Mutations in a minibinder against a Chloroflexota cupin domain

The target is a cupin type-2 domain-containing protein from Chloroflexota, possibly just one domain of it. The binder is a helical miniprotein of 66 residues.

Target sequence: MKKLKATIHKFSGHWPLKLRWENQRSRDYHASHVSSVSETWLIGKPEGAENFAMRYYKVGEEGFSRKEQHPYDHGILILHGQGLVHLGDSDHPISQGDVVYIPADMEHQLINTSQEPLGFLCIIPARREKNGAVVWADENIVFD

Starting binder: MEAIFRLVRRLVEEGRESSHGILARLIRRVRRQVRKEGMDREETAEFYAEVFRVYYELERERERRQ

The predicted pose of the binder on its target:
Amino acid sequence: MKKLKATIHKFSGHWPLKLRWENQRSRDYHASHVSSVSETWLIGKPEGAENFAMRYYKVGEEGFSRKEQHPYDHGILILHGQGLVHLGDSDHPISQGDVVYIPADMEHQLINTSQEPLGFLCIIPARREKNGAVVWADENIVFD
Amino acid sequence: MEAIFRLVRRLVEEGRESSHGILARLIRRVRRQVRKEGMDREETAEFYAEVFRVYYELERERERRQ
Repeated sequence: MKKLKATIHKFSGHWPLKLRWENQRSRDYHASHVSSVSETWLIGKPEGAENFAMRYYKVGEEGFSRKEQHPYDHGILILHGQGLVHLGDSDHPISQGDVVYIPADMEHQLINTSQEPLGFLCIIPARREKNGAVVWADENIVFD
Repeated sequence: MEAIFRLVRRLVEEGRESSHGILARLIRRVRRQVRKEGMDREETAEFYAEVFRVYYELERERERRQ
């Protein structure tokens, strides 16, 4: 029978600009834009999550996420900084404390609009069916 | 002020750069203008929103024509 197991990732960083957790799985994106985007997976397959995954994104000065859309929704909580979020046909200033819900298939992009990093939590489904198989959201990610 | 909107139109409509490259250049240009004008937090947020509203509208129009 499956063994129930909880996980605690202790915070080991500094608010608001150096957020870190013990045993964090992180990667940096190296793109042609000025600032890197980093992604830290806090809840996913290693934790046994079946319904949702949780990630922390940091968008550096002059940085931005890719413009994307997915067949699943996103829940976002802005932890620090200021930005602009593109949502379908409209664009909205966002800052610390704001919550953004992005429906499935809605085009979105986040842009850092200040000199300080823009940091946010992003919640997505932990798994999806793809071609008859279950695929985890963090499957095949190479972490730094 | 009008110069940045002409830049947005030129970069998007000329189609020589990727959207990624255009965004990087626009962000740098907006930041320079914010510093030049001494914009406060609210002014900065409004300015970014207006510039990028125009950017996304022009990109959408370009995508329709393709």

The site spans several target strands, which present Gln82, Leu84, His86, Gln109 and Ile111, and nearby loops bearing Val34, Glu61, Glu62 and Phe64. The binder meets it with its second and third helices. Every structure and outcome here is computed, not measured. Each mutant is made from, and compared with, the best design so far, called the working design.

Mutant 1. The predicted binding verdict on isoleucine 27 to leucine with tyrosine 48 to arginine: greatly worsened. In the starting binder, Ile27 on helix 2 rests against the target's Glu62, Phe64 and Ile111, and Tyr48 on helix 3 against its Thr113. The mutant has no reliable placement. Reshaping one hydrophobic contact or swapping a ring for a charge could each be responsible.

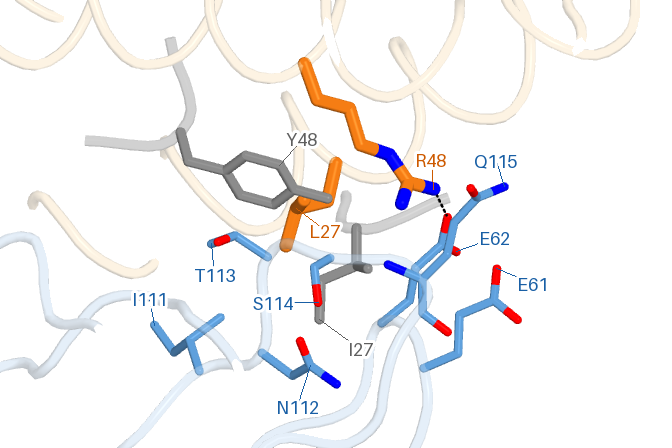
Isoleucine 27 to leucine and tyrosine 48 to arginine near the target's Glu62, Ile111 and Thr113, with old side chains gray, new ones orange and target residues blue. Here and below, any dashes link polar atoms that lie close in one sampled model; the text counts only contacts that most of the models share.

Mutant 2. Tyrosine 48 to phenylalanine with phenylalanine 52 to tyrosine is predicted to give a much worse binder. The pair removes a hydroxyl from the ring beside the target's Thr113 and adds one to the helix 3 ring covering its Leu84 and Ile111. No dependable pose emerges. A polar group may be costly against that greasy surface, though the two mutations cannot be separated.

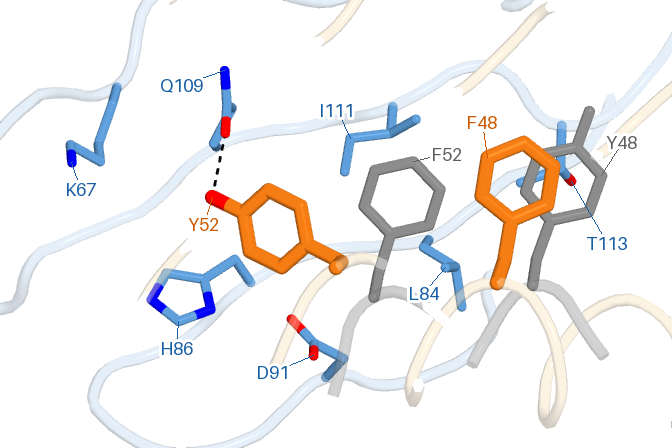
Tyrosine 48 to phenylalanine and phenylalanine 52 to tyrosine, with the target's Leu84, Ile111 and Thr113.

Mutant 3. The binder carrying leucine 23 to serine and tyrosine 56 to lysine falls far short of the working design in predicted binding. Leu23, on helix 2, leans on the target's Phe64. Tyr56, on helix 3, lies against its His86 and Asp91 and hydrogen-bonds to its Gln109. The mutant's position is uncertain, plausibly because both sites give up hydrophobic surface.

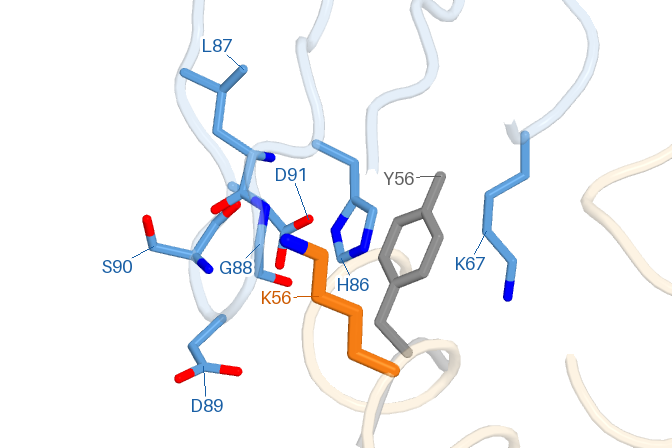
Tyrosine 56 to lysine, laid onto the earlier design's pose, near the target's Lys67, His86 and Asp91.

Mutant 4. Once alanine 24 to arginine and arginine 41 to glutamine are introduced, the binder is predicted to bind more tightly. On helix 2, Ala24 grazes the target's Val34 and Phe64, while Arg24 only grazes Phe64. On helix 3, Gln41 sits against the target's Gln82 as Arg41 does. These contacts do not explain the gain. Both mutations enter the working design.

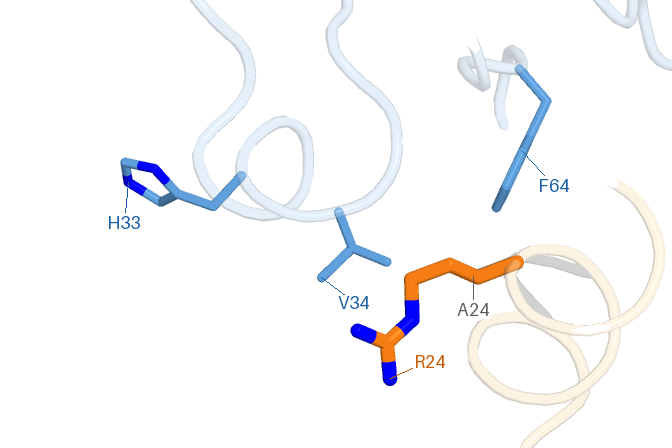
Alanine 24 to arginine beside the target's His33, Val34 and Phe64.

Mutant 5. For leucine 23 to methionine, the predicted verdict on binding is an improvement. Leucine reaches only the target's Phe64, whereas methionine also reaches its Gln109 and Ile111. The longer, flexible side chain probably fills this space better, outweighing a lost contact between the binder's Tyr56 and the target's Lys67. Met23 is carried forward.

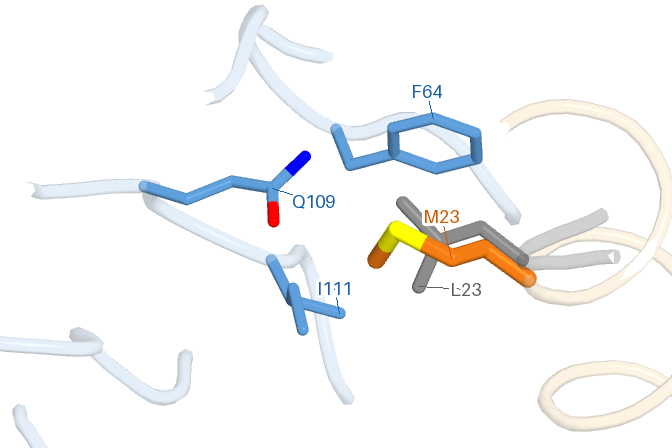
Leucine 23 to methionine among the target's Phe64, Gln109 and Ile111.

Mutant 6. Glutamine 41 to tyrosine with tyrosine 48 to histidine makes a much worse binder by prediction. In the working design, Gln41 touches and hydrogen-bonds to the target's Gln82, while Tyr41 merely brushes Gln82 and Ser95. His48 keeps the contact with the target's Thr113, using a smaller, more polar ring. Either change could be at fault, and the binder's Tyr56 regaining the target's Lys67 does not compensate.

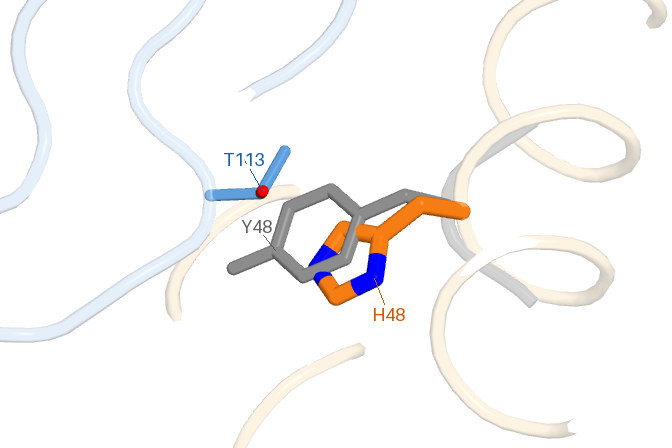
Tyrosine 48 to histidine next to the target's Thr113.

Mutant 7. With isoleucine 27 to leucine and arginine 31 to alanine, the binder underperforms the working design in modelled binding. Leu27 keeps the same partners as isoleucine. Arg31, on helix 2, forms salt bridges with the target's Glu61 and Glu62, whereas alanine scarcely reaches Glu62. The binder's Met23 also loses the target's Gln109. Lost charge pairing is the likeliest cause, though leucine may contribute.

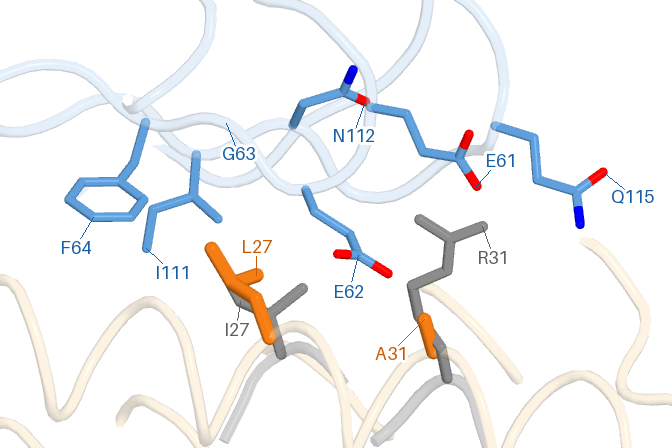
Isoleucine 27 to leucine and arginine 31 to alanine, with the target's Glu61, Glu62, Phe64 and Ile111.

Mutant 8. After glutamate 42 to alanine, predicted binding is neither tighter nor weaker. Neither side chain at this helix 3 position makes lasting contact with the target, so the charge appears dispensable. Glu42 stays in the working design.

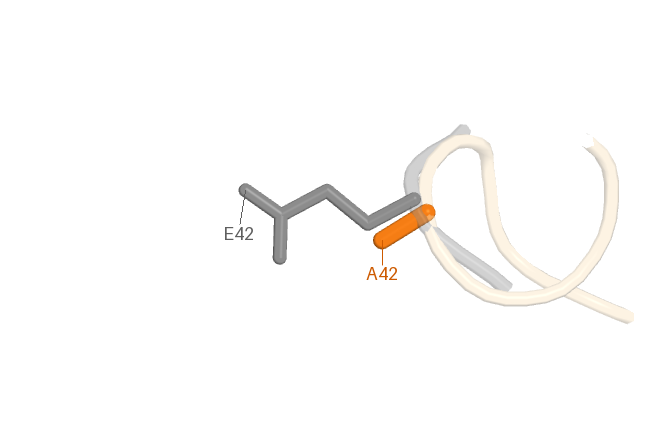
Glutamate 42 to alanine, with no target residue close enough to draw.

Mutant 9. The computed verdict on tyrosine 56 to lysine alone: binding greatly worsened. The ring's contacts with the target's His86 and Asp91 and its hydrogen bond to Gln109 give way to a complex with no trustworthy pose. Lysine might seem a good partner for Asp91, but a flexible, charged chain apparently cannot replace the flat ring. This mutation could by itself account for mutant 3.

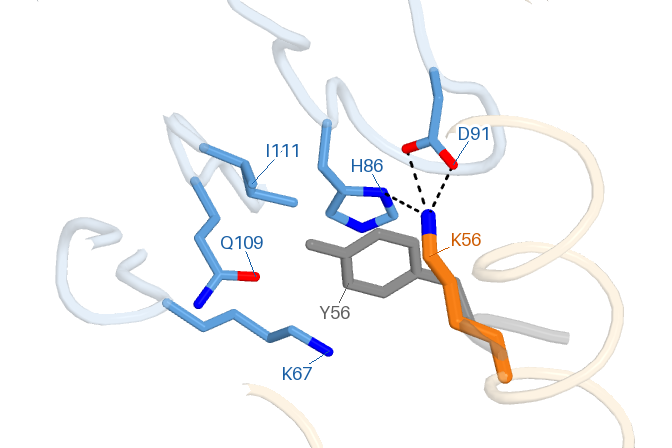
Tyrosine 56 to lysine among the target's Lys67, His86, Asp91 and Gln109.

Mutant 10. Histidine 20 to glutamate with glutamine 41 to arginine is predicted to be a neutral change. Glu20, on helix 2, rests on the target's Phe64 as histidine does. Arg41 still contacts the target's Gln82 but lacks glutamine's hydrogen bond, which suggests that bond matters little. Neither mutation is kept.

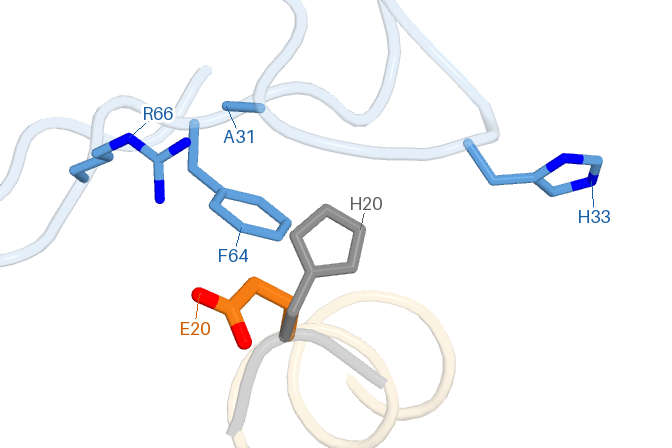
Histidine 20 to glutamate near the target's His33, Phe64 and Arg66.

Mutant 11. The binder carrying histidine 20 to aspartate and alanine 45 to glycine outperforms the working design in predicted binding. Asp20 keeps the target's Phe64, adds Val34 and hydrogen-bonds to His30. On helix 3, Ala45 sits against the target's Pro93, while glycine only skims Pro93 and Leu84. The binder's Arg24 shifts from the target's Phe64 to Val34, and Met23 loses the target's Gln109. The new loop contacts may help, or the missing methyl may let the helix settle better. Both mutations are carried forward.

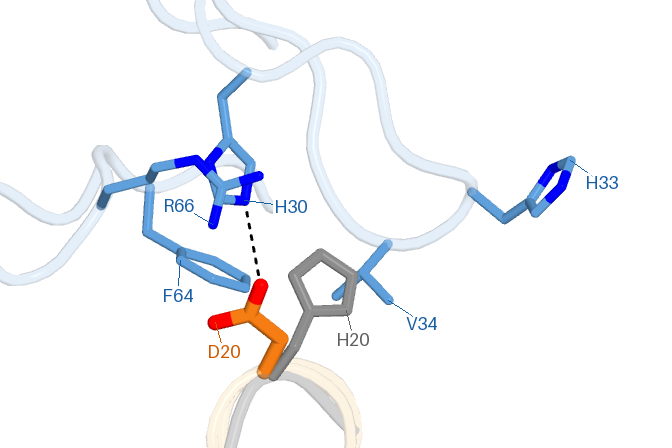
Histidine 20 to aspartate with the target's His30, Val34 and Phe64.

Mutant 12. Once glutamate 46 to serine is introduced, the binder is expected to bind about as tightly as before. Both side chains at this helix 3 position only brush the target's Pro93, so length and charge seem to count for little. The working design is unchanged.

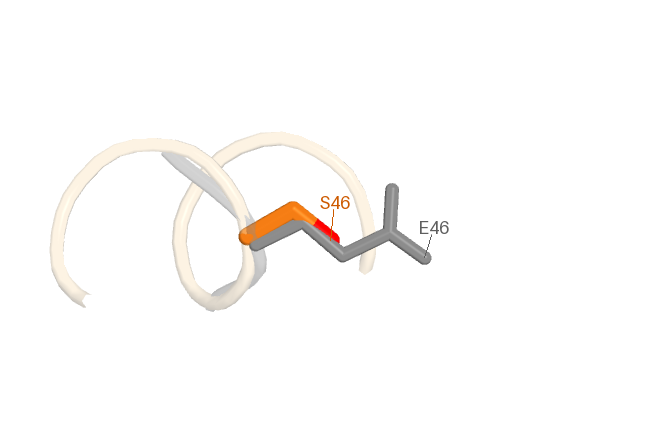
Glutamate 46 to serine, with no target residue near enough to show.

Mutant 13. The predicted verdict on aspartate 20 to glutamate with tyrosine 48 to phenylalanine: binding holds steady. Glu20 keeps the target's Phe64 but not His30 or Val34. Phe48 still lies against the target's Thr113, so the hydroxyl looks unnecessary, shifting suspicion in mutant 2 toward Tyr52. The binder's Met23 regains the target's Gln109, while Arg31 loses its packing against both target glutamates and its salt bridge to Glu62, at no evident net cost. Neither mutation is adopted.

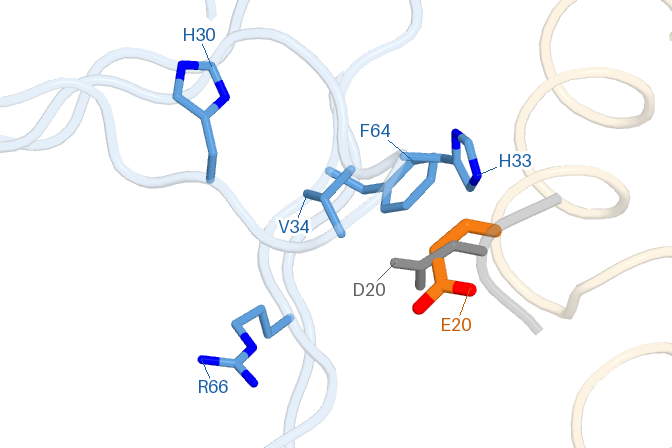
Aspartate 20 to glutamate near the target's His30, Val34 and Phe64.

Mutant 14. Glutamine 41 to aspartate is probably neutral for predicted binding. Asp41 keeps the contact with the target's Gln82 and adds a hydrogen bond that Gln41 lacks in the current working design. Meanwhile, the binder's Asp20 loses its bond to the target's His30, and Arg24 loses the target's Val34. These shifts may cancel or simply be minor. Gln41 stays.

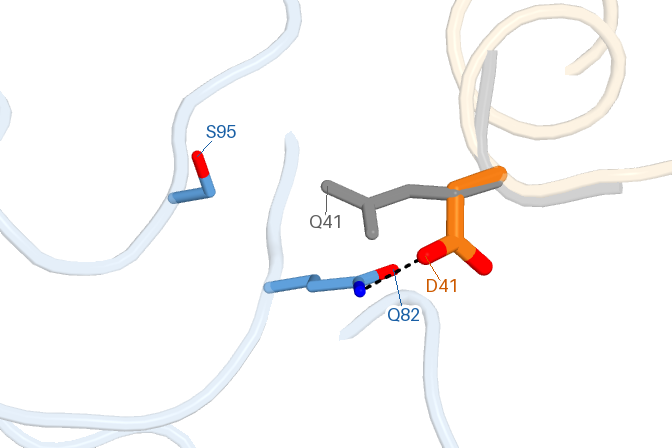
Glutamine 41 to aspartate beside the target's Gln82 and Ser95.

Mutant 15. With arginine 31 to phenylalanine and glutamine 41 to histidine, the binder trails the working design in modelled binding. Phe31 abandons the target's Glu61 and Glu62 and lies against Gln115 instead. His41 touches and hydrogen-bonds to the target's Gln82, while the binder's Asp20 loses its bond to the target's His30. As in mutant 7, removing the positive charge beside two glutamates is the likeliest cause, though it is not isolated.

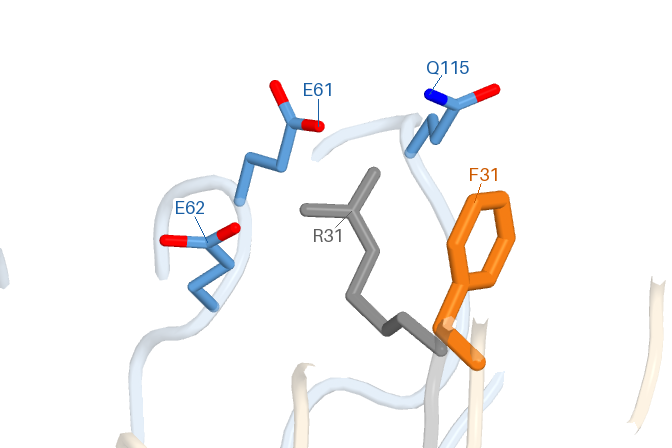
Arginine 31 to phenylalanine with the target's Glu61, Glu62 and Gln115.

Mutant 16. Once phenylalanine 52 to tyrosine and tyrosine 56 to phenylalanine are introduced, predicted binding becomes far weaker. Tyr52 still covers the target's Leu84 and Ile111. Phe56 keeps the target's His86 and Asp91 and adds Lys67 and Ile111, but cannot hydrogen-bond to Gln109. The binder's Asp20 also loses the target's His30 and Val34. Moving the hydroxyl may be doubly costly, burying it against hydrophobic residues and removing it from a polar partner.

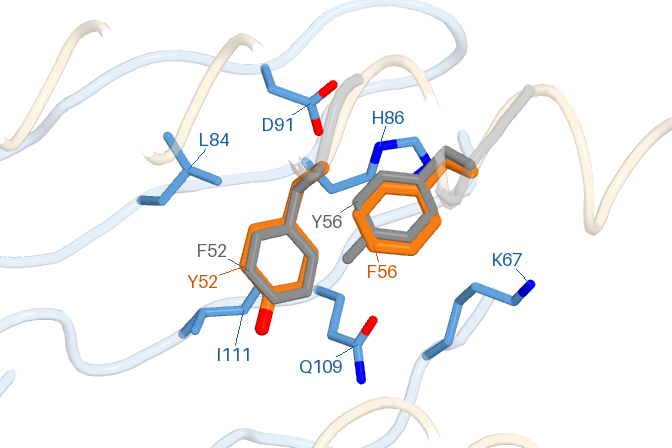
Phenylalanine 52 to tyrosine and tyrosine 56 to phenylalanine, with the target's Leu84, His86, Gln109 and Ile111.

Mutant 17. For glycine 21 to histidine with glutamate 46 to aspartate, the computed binding verdict is no real change. His21, on helix 2, turns a marginal contact with the target's Val34 into a full one, and Asp46 remains at the fringe of its Pro93. The binder's Asp20 gains the target's Ser32 but loses the bond to His30. Extra contact at this edge seems to buy little, and neither mutation is kept.

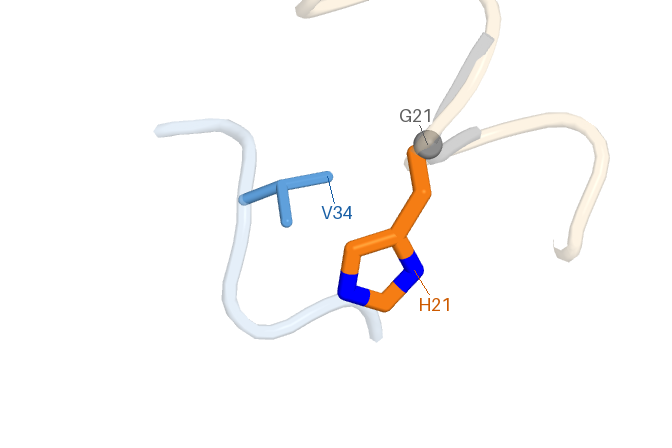
Glycine 21 to histidine against the target's Val34.

Mutant 18. Aspartate 20 to glutamate alone is predicted to be a neutral change. Glu20 gives up the target's His30 and Val34, keeps Phe64 and forms a salt bridge with Arg66, while the binder's Met23 regains the target's Gln109. Either acid apparently suits this spot, so the His30 bond is not essential. Asp20 stays.

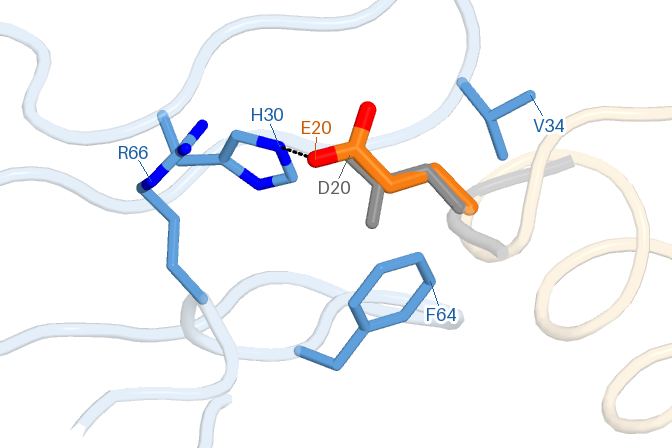
Aspartate 20 to glutamate among the target's His30, Val34, Phe64 and Arg66.

Mutant 19. The binder carrying alanine 49 to tyrosine and tyrosine 56 to serine falls far below the working design in predicted binding. Ala49, on helix 3, lies just within reach of the target's Leu84, Asp91 and Pro93, where a large ring may not fit. Ser56 has a hydroxyl but probably cannot span the target's His86, Asp91 and Gln109 as tyrosine does. The mutant has no credible pose, and either change could explain that.

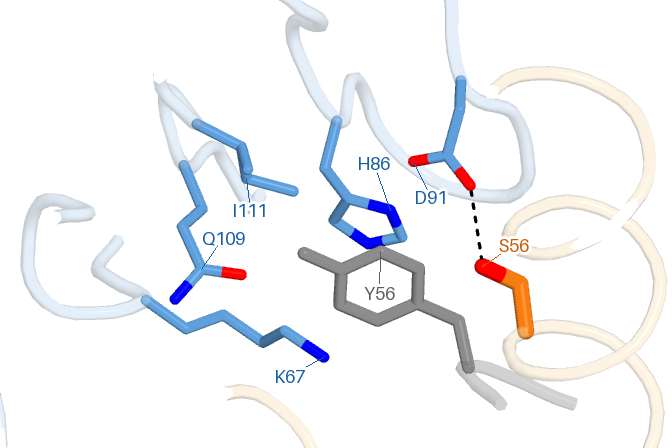
Tyrosine 56 to serine near the target's His86, Asp91 and Gln109.

The best design overall is mutant 11, which differs from the start at Asp20, Met23, Arg24, Gln41 and Gly45. It is predicted to bind far better than the starting binder, and its interface is modelled with confidence.

Final binder: MEAIFRLVRRLVEEGRESSDGIMRRLIRRVRRQVRKEGMDQEETGEFYAEVFRVYYELERERERRQ

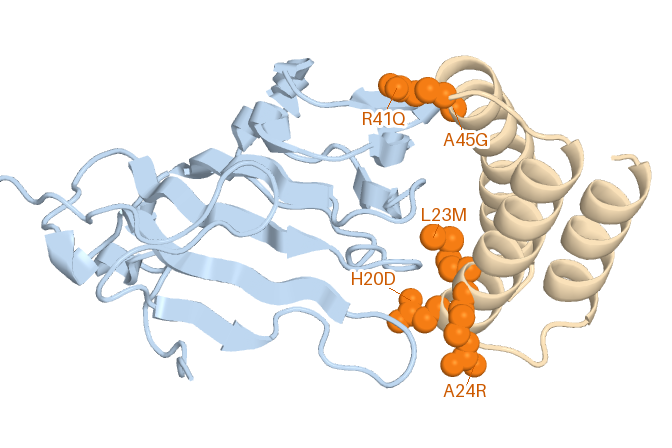
The whole final complex, with the target pale blue, the binder pale orange and side chains that differ from the start as orange spheres.

The predictions favor a hydrophobic center on the target's Phe64, Ile111 and Leu84, supplied by the binder's Met23, Ile27 and Phe52. Methionine at 23 is the only gain traced to a single mutation. Beside this center they favor tyrosine at 56, with its ring against the target's His86 and Asp91 and its hydroxyl bonded to Gln109. At 48, tyrosine or phenylalanine can cover the target's Thr113. Arginine at 31 suits the target's Glu61 and Glu62. The final model also has untested salt bridges from the binder's Arg28 and Glu63 to the target's Glu62 and Lys67, respectively.

The edges appear more forgiving. Binder position 20 takes either acid, 41 accepts glutamine, aspartate or arginine, and 21, 42 and 46 tolerate the changes tried. Arg24 and Gly45 are worth keeping, although each arrives with a partner mutation.

The clearest thing to avoid is lysine at 56. The predictions also caution against phenylalanine or serine at 56, tyrosine at 41, 49 or 52, arginine or histidine at 48, leucine at 27 and removal of the charge at 31, though each of these is seen only alongside another mutation.